# A Nanobody on an Arm DNA-Binding Domain: Lessons from Single and Paired Swaps

## The starting design and how it sits

The target is an Arm DNA-binding domain-containing protein from Dysgonomonadaceae. The binder is a nanobody, a single antibody domain that makes contact mainly through three loops, CDR1, CDR2 and CDR3. Residues are numbered sequentially along each chain.

Target sequence: MKSTYRVLFYIRKTRPNKDGLVTIAIRITIDGESIEFNPKLFVNPLIWNPIGRAEGRTKEAKEINDALDKIRSDLKNHYQEIYERDGFVTPEKLRDAYLGLDIQKLPYC

Starting binder sequence: QVQLVESGGGLVQAGGSLRLSCAASGRTSIIDAMGWFRQAPGKERDIVAAIWIYKPGIYYADSVKGRFTISRDNAKNTVYLQMNSLKPEDTAVYYCNANWQDDRTLRPYHSWGQGTQVTVSS

Here is the predicted structure of the unmutated complex.
């Protein structure tokens, strides 16, 4: 069964913090259904580009982009695990798995 | 849809001051933030300062904090960069940038000015 899967990083038009930075948000779209959540990342809007990355070679830009790359990788791993387990994936299941909110699926320690 | 024209660059001795201006025209009501970047010869373009147009919020790069002040005059659709205590390493072409985000697609957009040269002699 083929499913569509897309992750979008974007900035929110929220109140900037005292340093003029804005929150990056994540939109997950699976088979036309979407959910959004906050990875607790901040960026200067003037360096945010249309492909969903921070521009420049500053340490700040590199750290943001490295964090976004890890999120993208982690989300894909959870997507594959849920698909193998359930045969389909919803945005809510993927978000909950990524955030560790799916207690019924977490191993006990 | 948004045009930017910079002015106020020039030659100044170290320790001196300059004020840059960036006048926006066109669909200026959509602009979320404006700011300044600079590019020295052989270097990448780096952010210097940014200001939100309709919300509070100002950003400064560490290298200019305390020496540069960004401000806006919304009646004139103009953003200013007051540059004090200038150093030779501040020598660059300074570019104005305006940023907005499409509400429906969430896509970010930018408009750039043509740049103004700032040269700080020792």
């Amino acid at each position: 069964m083929k499913s569509t899967y897309r992750v979008l990083f974007y900035i929110r038009k929220t109140r900037p913090n005292k340093d003029g930075l804005v929150t990056i948000a994540i939109r997950i779209t699976i088979d036309g259904e979407s959910i959004e959540f906050n990875p607790k990342l901040f960026v200067n809007p003037l360096i945010w580009n249309p492909i969903g990355r921070a521009e420049g070679r500053t340490k700040e830009a590199k750290e943001i982009n490295d964090a976004l790359d890890k999120i993208r990788s982690d989300l894909k791993n959870h997507y594959q695990e849920i698909y193998e387990r359930d045969g389909f994936v919803t945005p809510e299941k993927l978000r909950d798995a990524y955030l560790g909110l799916d207690i019924q699926k977490l191993p006990y320690c | 849809q948004v045009q930017l024209v910079e002015s106020g660059g020039g030659l100044v001795q170290a320790g001196g001051s300059l004020r840059l201006s960036c006048a926006a025209s066109g669909r200026t009501s959509i602009i979320d933030a404006m700011g300044w970047f600079r590019q020295a010869p052989g270097k990448e373009r780096d952010i210097v300062a940014a200001i939100w147009i309709y919300k509070p919020g100002i950003y400064y790069a560490d290298s200019v904090k305390g020496r540069f002040t960004i401000s806006r005059d919304n009646a004139k659709n103009t953003v200013y960069l007051q540059m004090n205590s200038l150093k030779p390493e501040d020598t660059a072409v300074y570019y104005c940038n305006a940023n907005w985000q499409d509400d429906r697609t969430l896509r970010p957009y930018h408009s750039w000015g043509q740049g103004t040269q700032v040269t700080v002699s020792s």

Every verdict on binding below comes from a computed judgment of the interface, and the structures are modelled too; nothing was measured.

In the starting model, the binder covered a mixed surface. Target residues Pro45, Leu46 and Ile47 formed a nonpolar patch, met by binder residues Phe37, Ile47, Ala50, Asn97 and Asn99. To one side lay target Lys13, in a salt bridge with binder Asp103 and in contact with Asp32. Binder Trp52 lay against target Pro16, Gly20, Val22 and Pro45, while CDR3 reached Tyr10 through Leu106 and Trp48 to Pro50 through Pro108. Each trial below changed one or two binder residues in the parent sequence, meaning the best design so far.

## The edge and floor of CDR2

Trial 1 made the swap p.Tyr59Arg, which is expected to reduce affinity, so the parent sequence stayed as it was. Tyr59, in CDR2, had rested against target Asn44. The model could not place the variant reliably, so its new contacts are unknown. Acidic Asp19 and Glu60 lie nearby and might have seemed to suit arginine; the contacts do not explain the result.

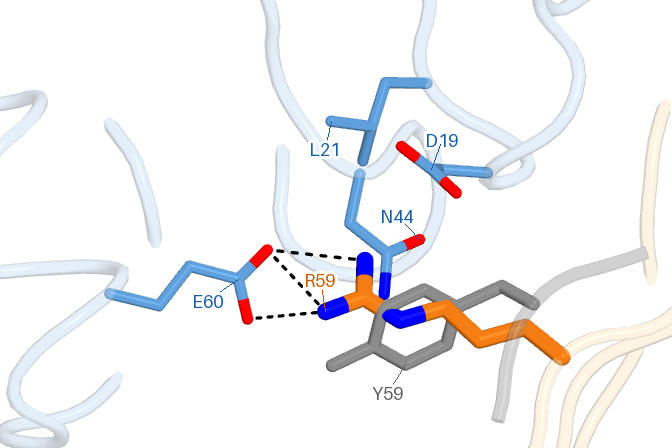
Binder p.Tyr59Arg near target Asp19, Leu21, Asn44 and Glu60, with the old side chain gray, the new one orange and the target blue. Here and below, any dashes link polar atoms that lie close in one sampled model; only those that persist from model to model count as bonds in the text.

In trial 2 the swap was p.Ala50Asp. It is computed to be unfavorable and was not carried forward. Ala50, also in CDR2, had sat against target Leu46. No dependable pose emerged for aspartate, but a likely reason is that a charged side chain is poorly matched to a nonpolar leucine.

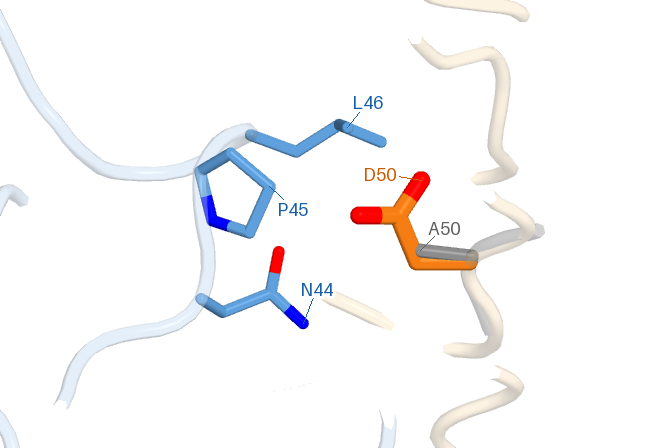
Binder p.Ala50Asp, laid onto the earlier design's pose, near target Asn44, Pro45 and Leu46.

## The reach of CDR3 and the base of CDR1

Trial 3 tested p.Leu106Gly, a swap predicted to be damaging; the parent sequence was retained. Leu106 in CDR3 had packed against target Tyr10. Although the variant's own pose was uncertain, glycine has no side chain with which to replace that nonpolar contact, which probably contributed.

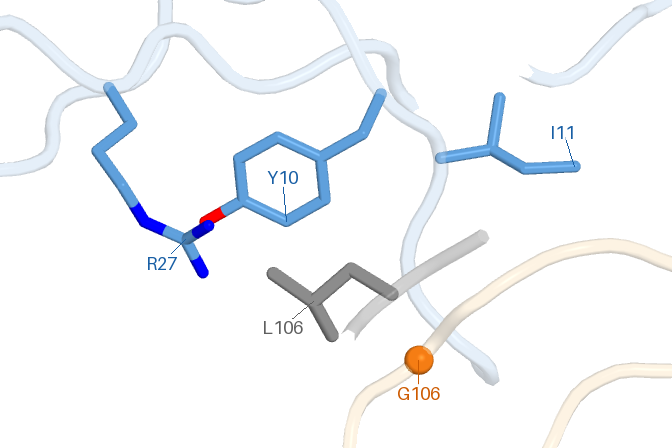
Binder p.Leu106Gly near target Tyr10, Ile11 and Arg27.

Trial 4 brought p.Met34Gln, predicted to be deleterious and therefore set aside. Met34, in CDR1, had only grazed target Leu46. The glutamine model was not reliable enough to show what replaced that contact. Putting a polar side chain near a nonpolar one may have been the cost.

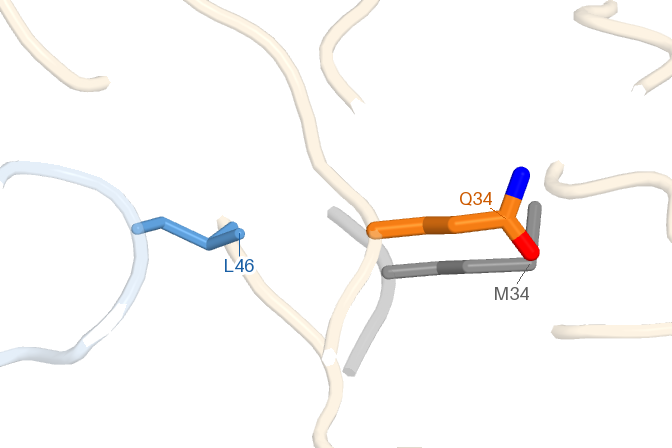
Binder p.Met34Gln near target Leu46.

## CDR2 beside Pro16 and Leu46, and CDR1 beside Pro45

The swap in trial 5 was p.Lys55Arg, which is expected to reduce affinity; the parent sequence did not change. The Lys55 side chain, in CDR2, had hydrogen-bonded to the backbone of target Lys13 and lain against Pro16. Arginine keeps the positive charge, so charge alone does not account for the loss. Its larger size may matter, but the pose was too uncertain to tell.

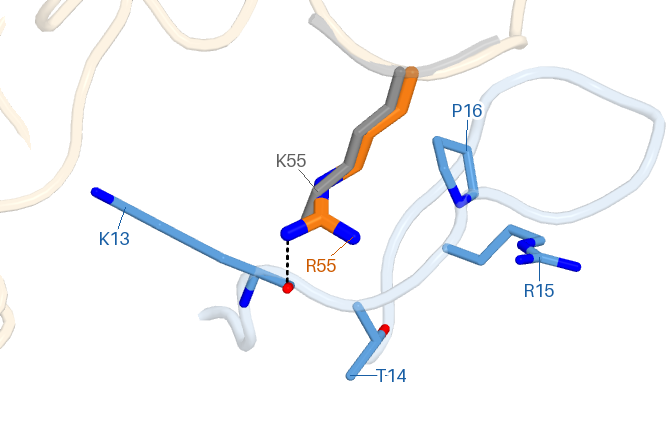
Binder p.Lys55Arg near target Lys13, Thr14, Arg15 and Pro16.

Trial 6 returned to position 50 with p.Ala50Pro. This swap is computed to be unfavorable, and alanine was kept. Again the contact at stake was with target Leu46, and again the variant had no trustworthy placement. Proline carries no charge, so charge cannot be the whole story at this position; both replacements are larger than alanine, which hints at limited room.

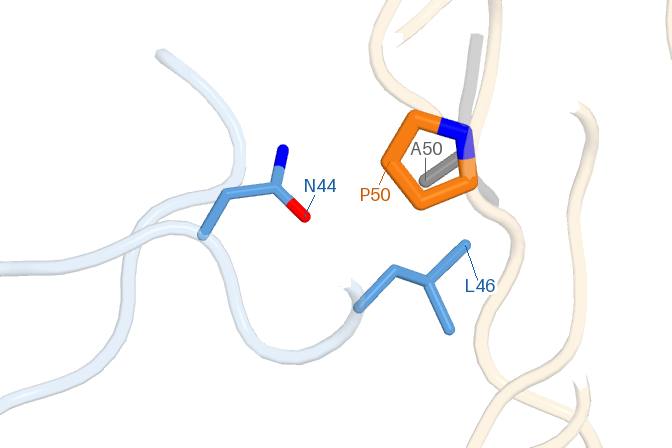
Binder p.Ala50Pro near target Asn44 and Leu46.

Trial 7 made the swap p.Ala33Val, predicted to be highly advantageous, and the variant became the new parent sequence. Ala33, in CDR1, had scarcely met target Pro45 and Leu46, whereas Val33 packed against both. Elsewhere, Asn99 gained a hydrogen bond to target Lys13, while Asn97 lost its contact with Leu46 and Asp103 its salt bridge with Lys13. The larger nonpolar side chain probably suits the nonpolar patch better.

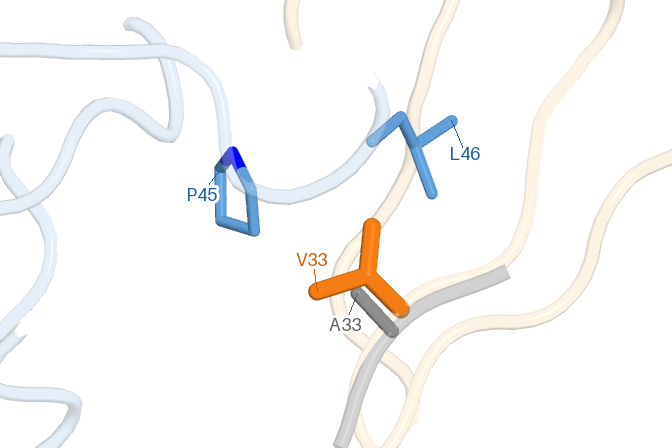
Binder p.Ala33Val near target Pro45 and Leu46.

Trial 8 introduced p.Gly57Thr, which is predicted to be strongly damaging, and glycine was restored. Gly57, in CDR2, had lightly approached target Asn17, Lys18 and Gly20. With no confident model of threonine in place, the contacts leave the size of the drop unexplained.

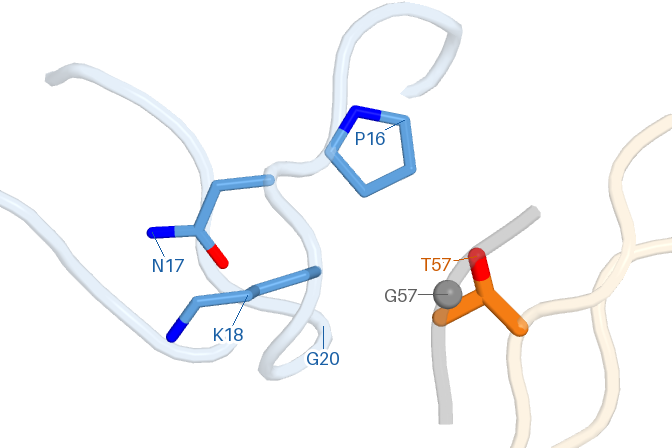
Binder p.Gly57Thr near target Pro16, Asn17, Lys18 and Gly20.

## Paired swaps across the loops

Trial 9 combined p.Met34Leu + p.Leu106Ile. The pair is expected to reduce affinity greatly, and neither swap was kept. Met34 had lightly met target Leu46, and Leu106 had packed on Tyr10. Both replacements are nonpolar, so a loss of nonpolar character is not the cause. The variant's pose was unreliable, and the two effects cannot be separated.

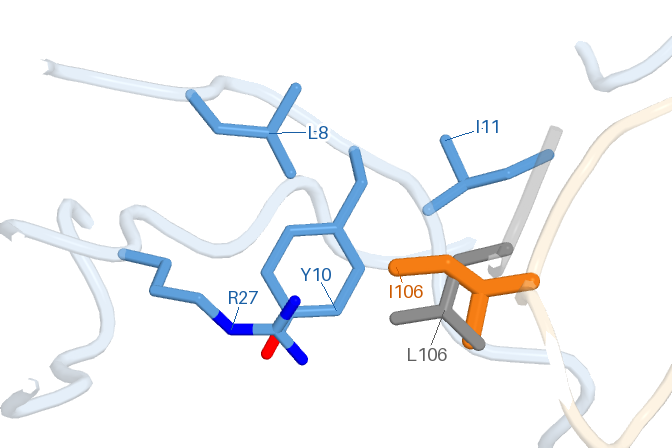
Binder p.Leu106Ile near target Leu8, Tyr10, Ile11 and Arg27.

Trial 10 paired p.Leu106Gly + p.His110Tyr, computed to be highly unfavorable; the parent sequence remained in place. Leu106 had touched target Tyr10, while His110, also in CDR3, had lain against Leu46 with its side chain hydrogen-bonded to the backbone of Trp48. Losing the leucine side chain was already predicted to hurt in trial 3, so the share owed to tyrosine is unknown.

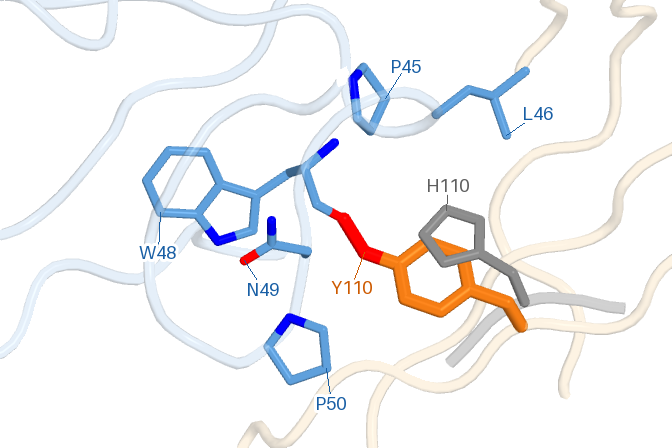
Binder p.His110Tyr near target Pro45, Leu46, Trp48, Asn49 and Pro50.

In trial 11 the swaps were p.Tyr59Pro + p.Asn99Asp, together predicted to be strongly deleterious and not adopted. Tyr59 had made slight contact with target Asp19, Leu21, Asn44 and Glu60. Asn99 had hydrogen-bonded to Lys13 and packed on Pro45 and Leu46. Aspartate could in principle attract Lys13, yet its charge may suit the nonpolar neighbors poorly. No reliable pose was available to test this, or to divide the loss between the swaps.

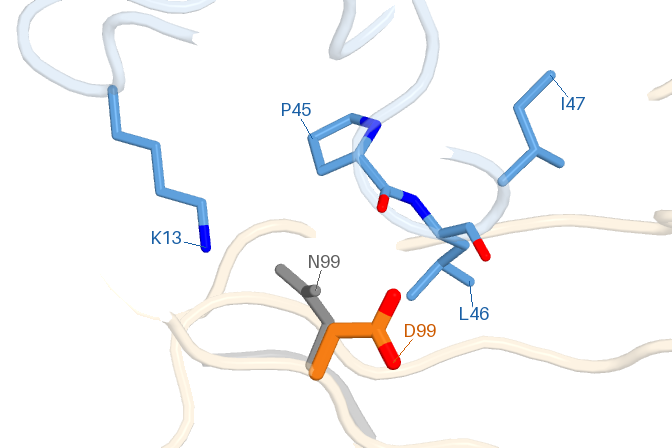
Binder p.Asn99Asp, laid onto the earlier design's pose, near target Lys13, Pro45, Leu46 and Ile47.

## Asp32 opposite Lys13

Trial 12 joined p.Asp32Gly + p.Gly35Ala, a pair predicted to be severely damaging, so the parent sequence stood. In that parent, Asp32 of CDR1 both packed against target Lys13 and formed a salt bridge with it; Gly35 only skimmed Leu46. Removing a negative charge opposite a lysine is a plausible cause, though the pairing leaves Gly35's part open.

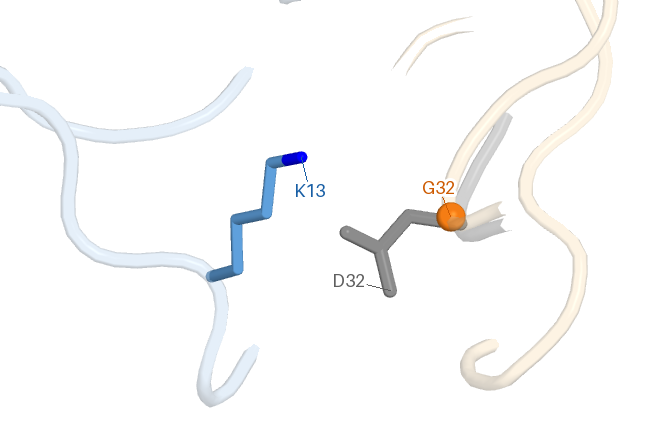
Binder p.Asp32Gly, laid onto the earlier design's pose, near target Lys13.

Trial 13 changed the same residue alone, with p.Asp32Phe. It is expected to reduce affinity by a wide margin, and aspartate was kept. Phenylalanine offers bulk and an aromatic ring but no negative charge for Lys13. Its modelled position was not dependable, yet the loss again fits a need for charge here.

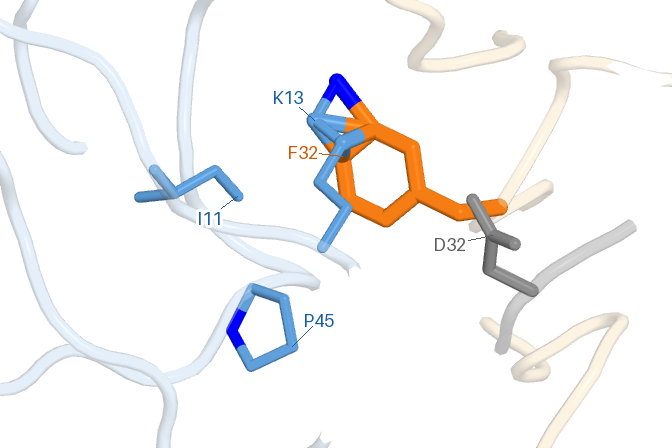
Binder p.Asp32Phe near target Ile11, Lys13 and Pro45.

## The CDR2 edge and the heart of CDR3

The swap in trial 14 was p.Tyr59Thr, computed to be unfavorable and left behind. This time the pose was clear: the Thr59 side chain hydrogen-bonded to the backbone of target Asp19, where tyrosine had made only faint contacts. Meanwhile, binder Ile47 lost its contact with Asn44, and Asn99 its contact with Pro45. Those losses may have outweighed the new bond.

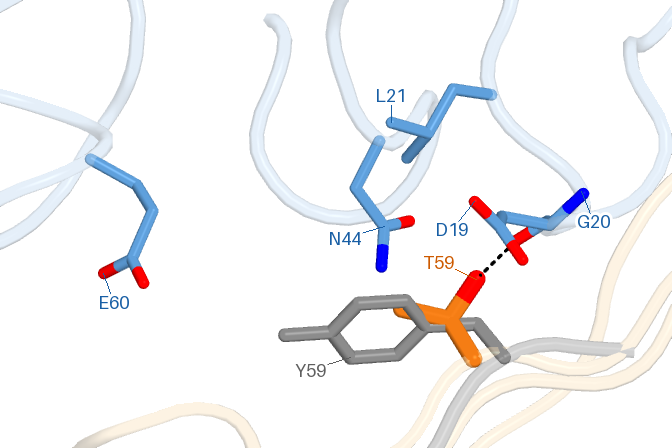
Binder p.Tyr59Thr near target Asp19, Gly20, Leu21, Asn44 and Glu60.

Trial 15 made the swap p.Asn99Phe, predicted to be highly beneficial, and it was carried forward. Asn99 had hydrogen-bonded to target Lys13 and packed on Pro45 and Leu46; Phe99 instead packed on Ile11 and Pro45. The backbone of Gln101 gained a hydrogen bond to Lys13, and Asp103 regained its salt bridge there. Some contacts made by Ile47, Lys55 and Arg107 disappeared. A large nonpolar ring probably suits Ile11 and Pro45 better than a polar side chain.

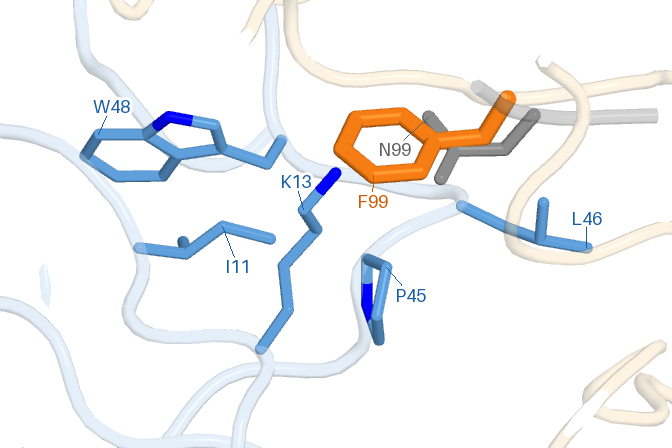
Binder p.Asn99Phe near target Ile11, Lys13, Pro45, Leu46 and Trp48.

Trial 16 tried p.Trp52Val + p.Gln101His, expected to be very damaging together, and the parent sequence was retained. Trp52 had covered target Lys13, Pro16, Gly20, Val22 and Pro45, with a side-chain hydrogen bond to the backbone of Gly20. The Gln101 side chain had bonded to the backbone of Ile11. Valine is much smaller and its side chain cannot hydrogen-bond, a likely handicap, but no firm pose separated the two effects.

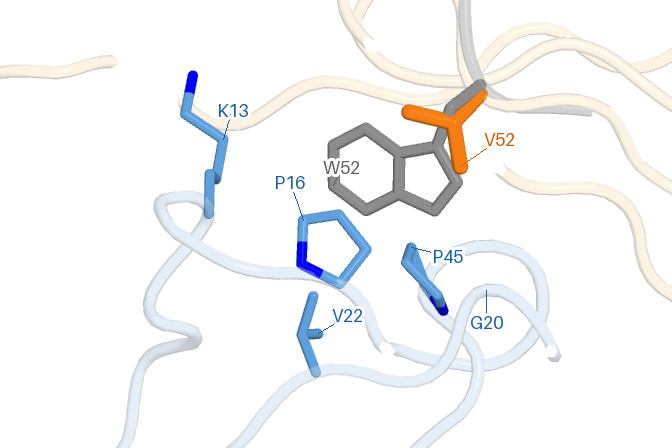
Binder p.Trp52Val, laid onto the earlier design's pose, near target Lys13, Pro16, Gly20, Val22 and Pro45.

Trial 17 isolated position 101 with p.Gln101Ile, a swap predicted to be strongly deleterious and not retained. Ile101 packed on target Ile11 and Lys13, but the hydrogen bonds to both were gone. New contacts by Tyr59, Phe99 and Asp103 evidently did not compensate. Isoleucine's side chain cannot hydrogen-bond, which may explain much of the loss.

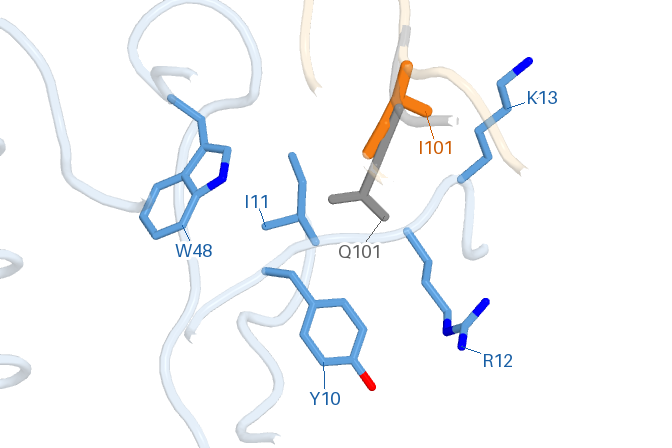
Binder p.Gln101Ile near target Tyr10, Ile11, Arg12, Lys13 and Trp48.

## The outer stretch of CDR2

Trial 18 combined p.Pro56Leu + p.Ile58Leu, predicted to be neutral, and the parent sequence was left unchanged. Position 56 stayed at the margin, near target Pro16. The backbone hydrogen bond at position 58 moved from the backbone of Lys18 to that of Gly20. Trp52 and Gln101 lost some packing, but all these replacements are nonpolar for nonpolar, in keeping with a small net effect.

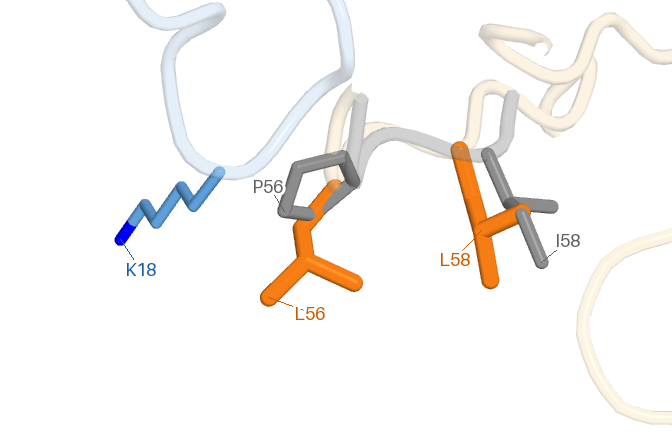
Binder p.Pro56Leu + p.Ile58Leu near target Lys18.

Trial 19 paired p.Gly57Leu + p.Tyr59Asn. The combination is expected to enhance affinity, and it became the parent sequence. Leu57 packed on target Pro16, Lys18 and Gly20, where glycine had offered little. The Asn59 side chain hydrogen-bonded to the backbone of Asp19. Gln101's side chain gained a bond to the backbone of Lys13, while Lys55 lost its own. Added nonpolar contact and a new polar one may both help, but neither swap was tested alone.

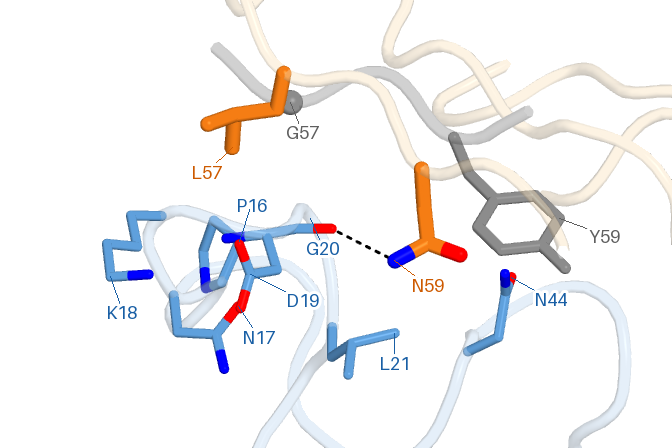
Binder p.Gly57Leu + p.Tyr59Asn near target Pro16, Asn17, Lys18, Asp19, Gly20, Leu21 and Asn44.

## The overall best design

The trials ended there. The overall best design carried p.Ala33Val + p.Asn99Phe + p.Gly57Leu + p.Tyr59Asn, and is predicted to bind far better than the starting design.

Final binder sequence: QVQLVESGGGLVQAGGSLRLSCAASGRTSIIDVMGWFRQAPGKERDIVAAIWIYKPLINYADSVKGRFTISRDNAKNTVYLQMNSLKPEDTAVYYCNAFWQDDRTLRPYHSWGQGTQVTVSS

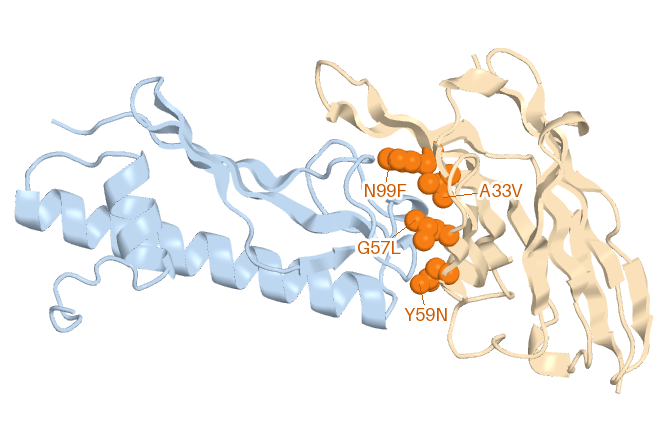
The whole final complex, with the target pale blue, the binder pale orange and the side chains that differ from the start shown as orange spheres.

## What this target wants from a binder

The predictions favor matching the target's nonpolar patch with nonpolar side chains of the right size. Valine at position 33 suits Pro45 and Leu46, and phenylalanine at 99 suits Ile11 and Pro45. Position 50 favors small alanine over aspartate or proline. Methionine at 34 and leucine at 106 are best kept: glutamine and glycine, respectively, were predicted to hurt, and the leucine-isoleucine pair fared badly too.

Around Lys13, the predictions favor negative charge. Asp32 should stay, and Asp103 also forms a salt bridge there, though it was never varied. Gln101 merits keeping for its side-chain hydrogen bonds to the target backbone. Trp52 looks valuable from its broad contacts, but its only test was shared with another swap. Lys55 is favored over arginine.

At the outer edge of CDR2, leucine at 57 with asparagine at 59 is favored as a pair. Threonine at 57 and arginine or threonine at 59 were unfavorable in earlier parents, so a hydrogen bond to Asp19 is not enough by itself. The main things to avoid are charge against Leu46, loss of the acid facing Lys13, and trading away Gln101's hydrogen bonds for nonpolar bulk.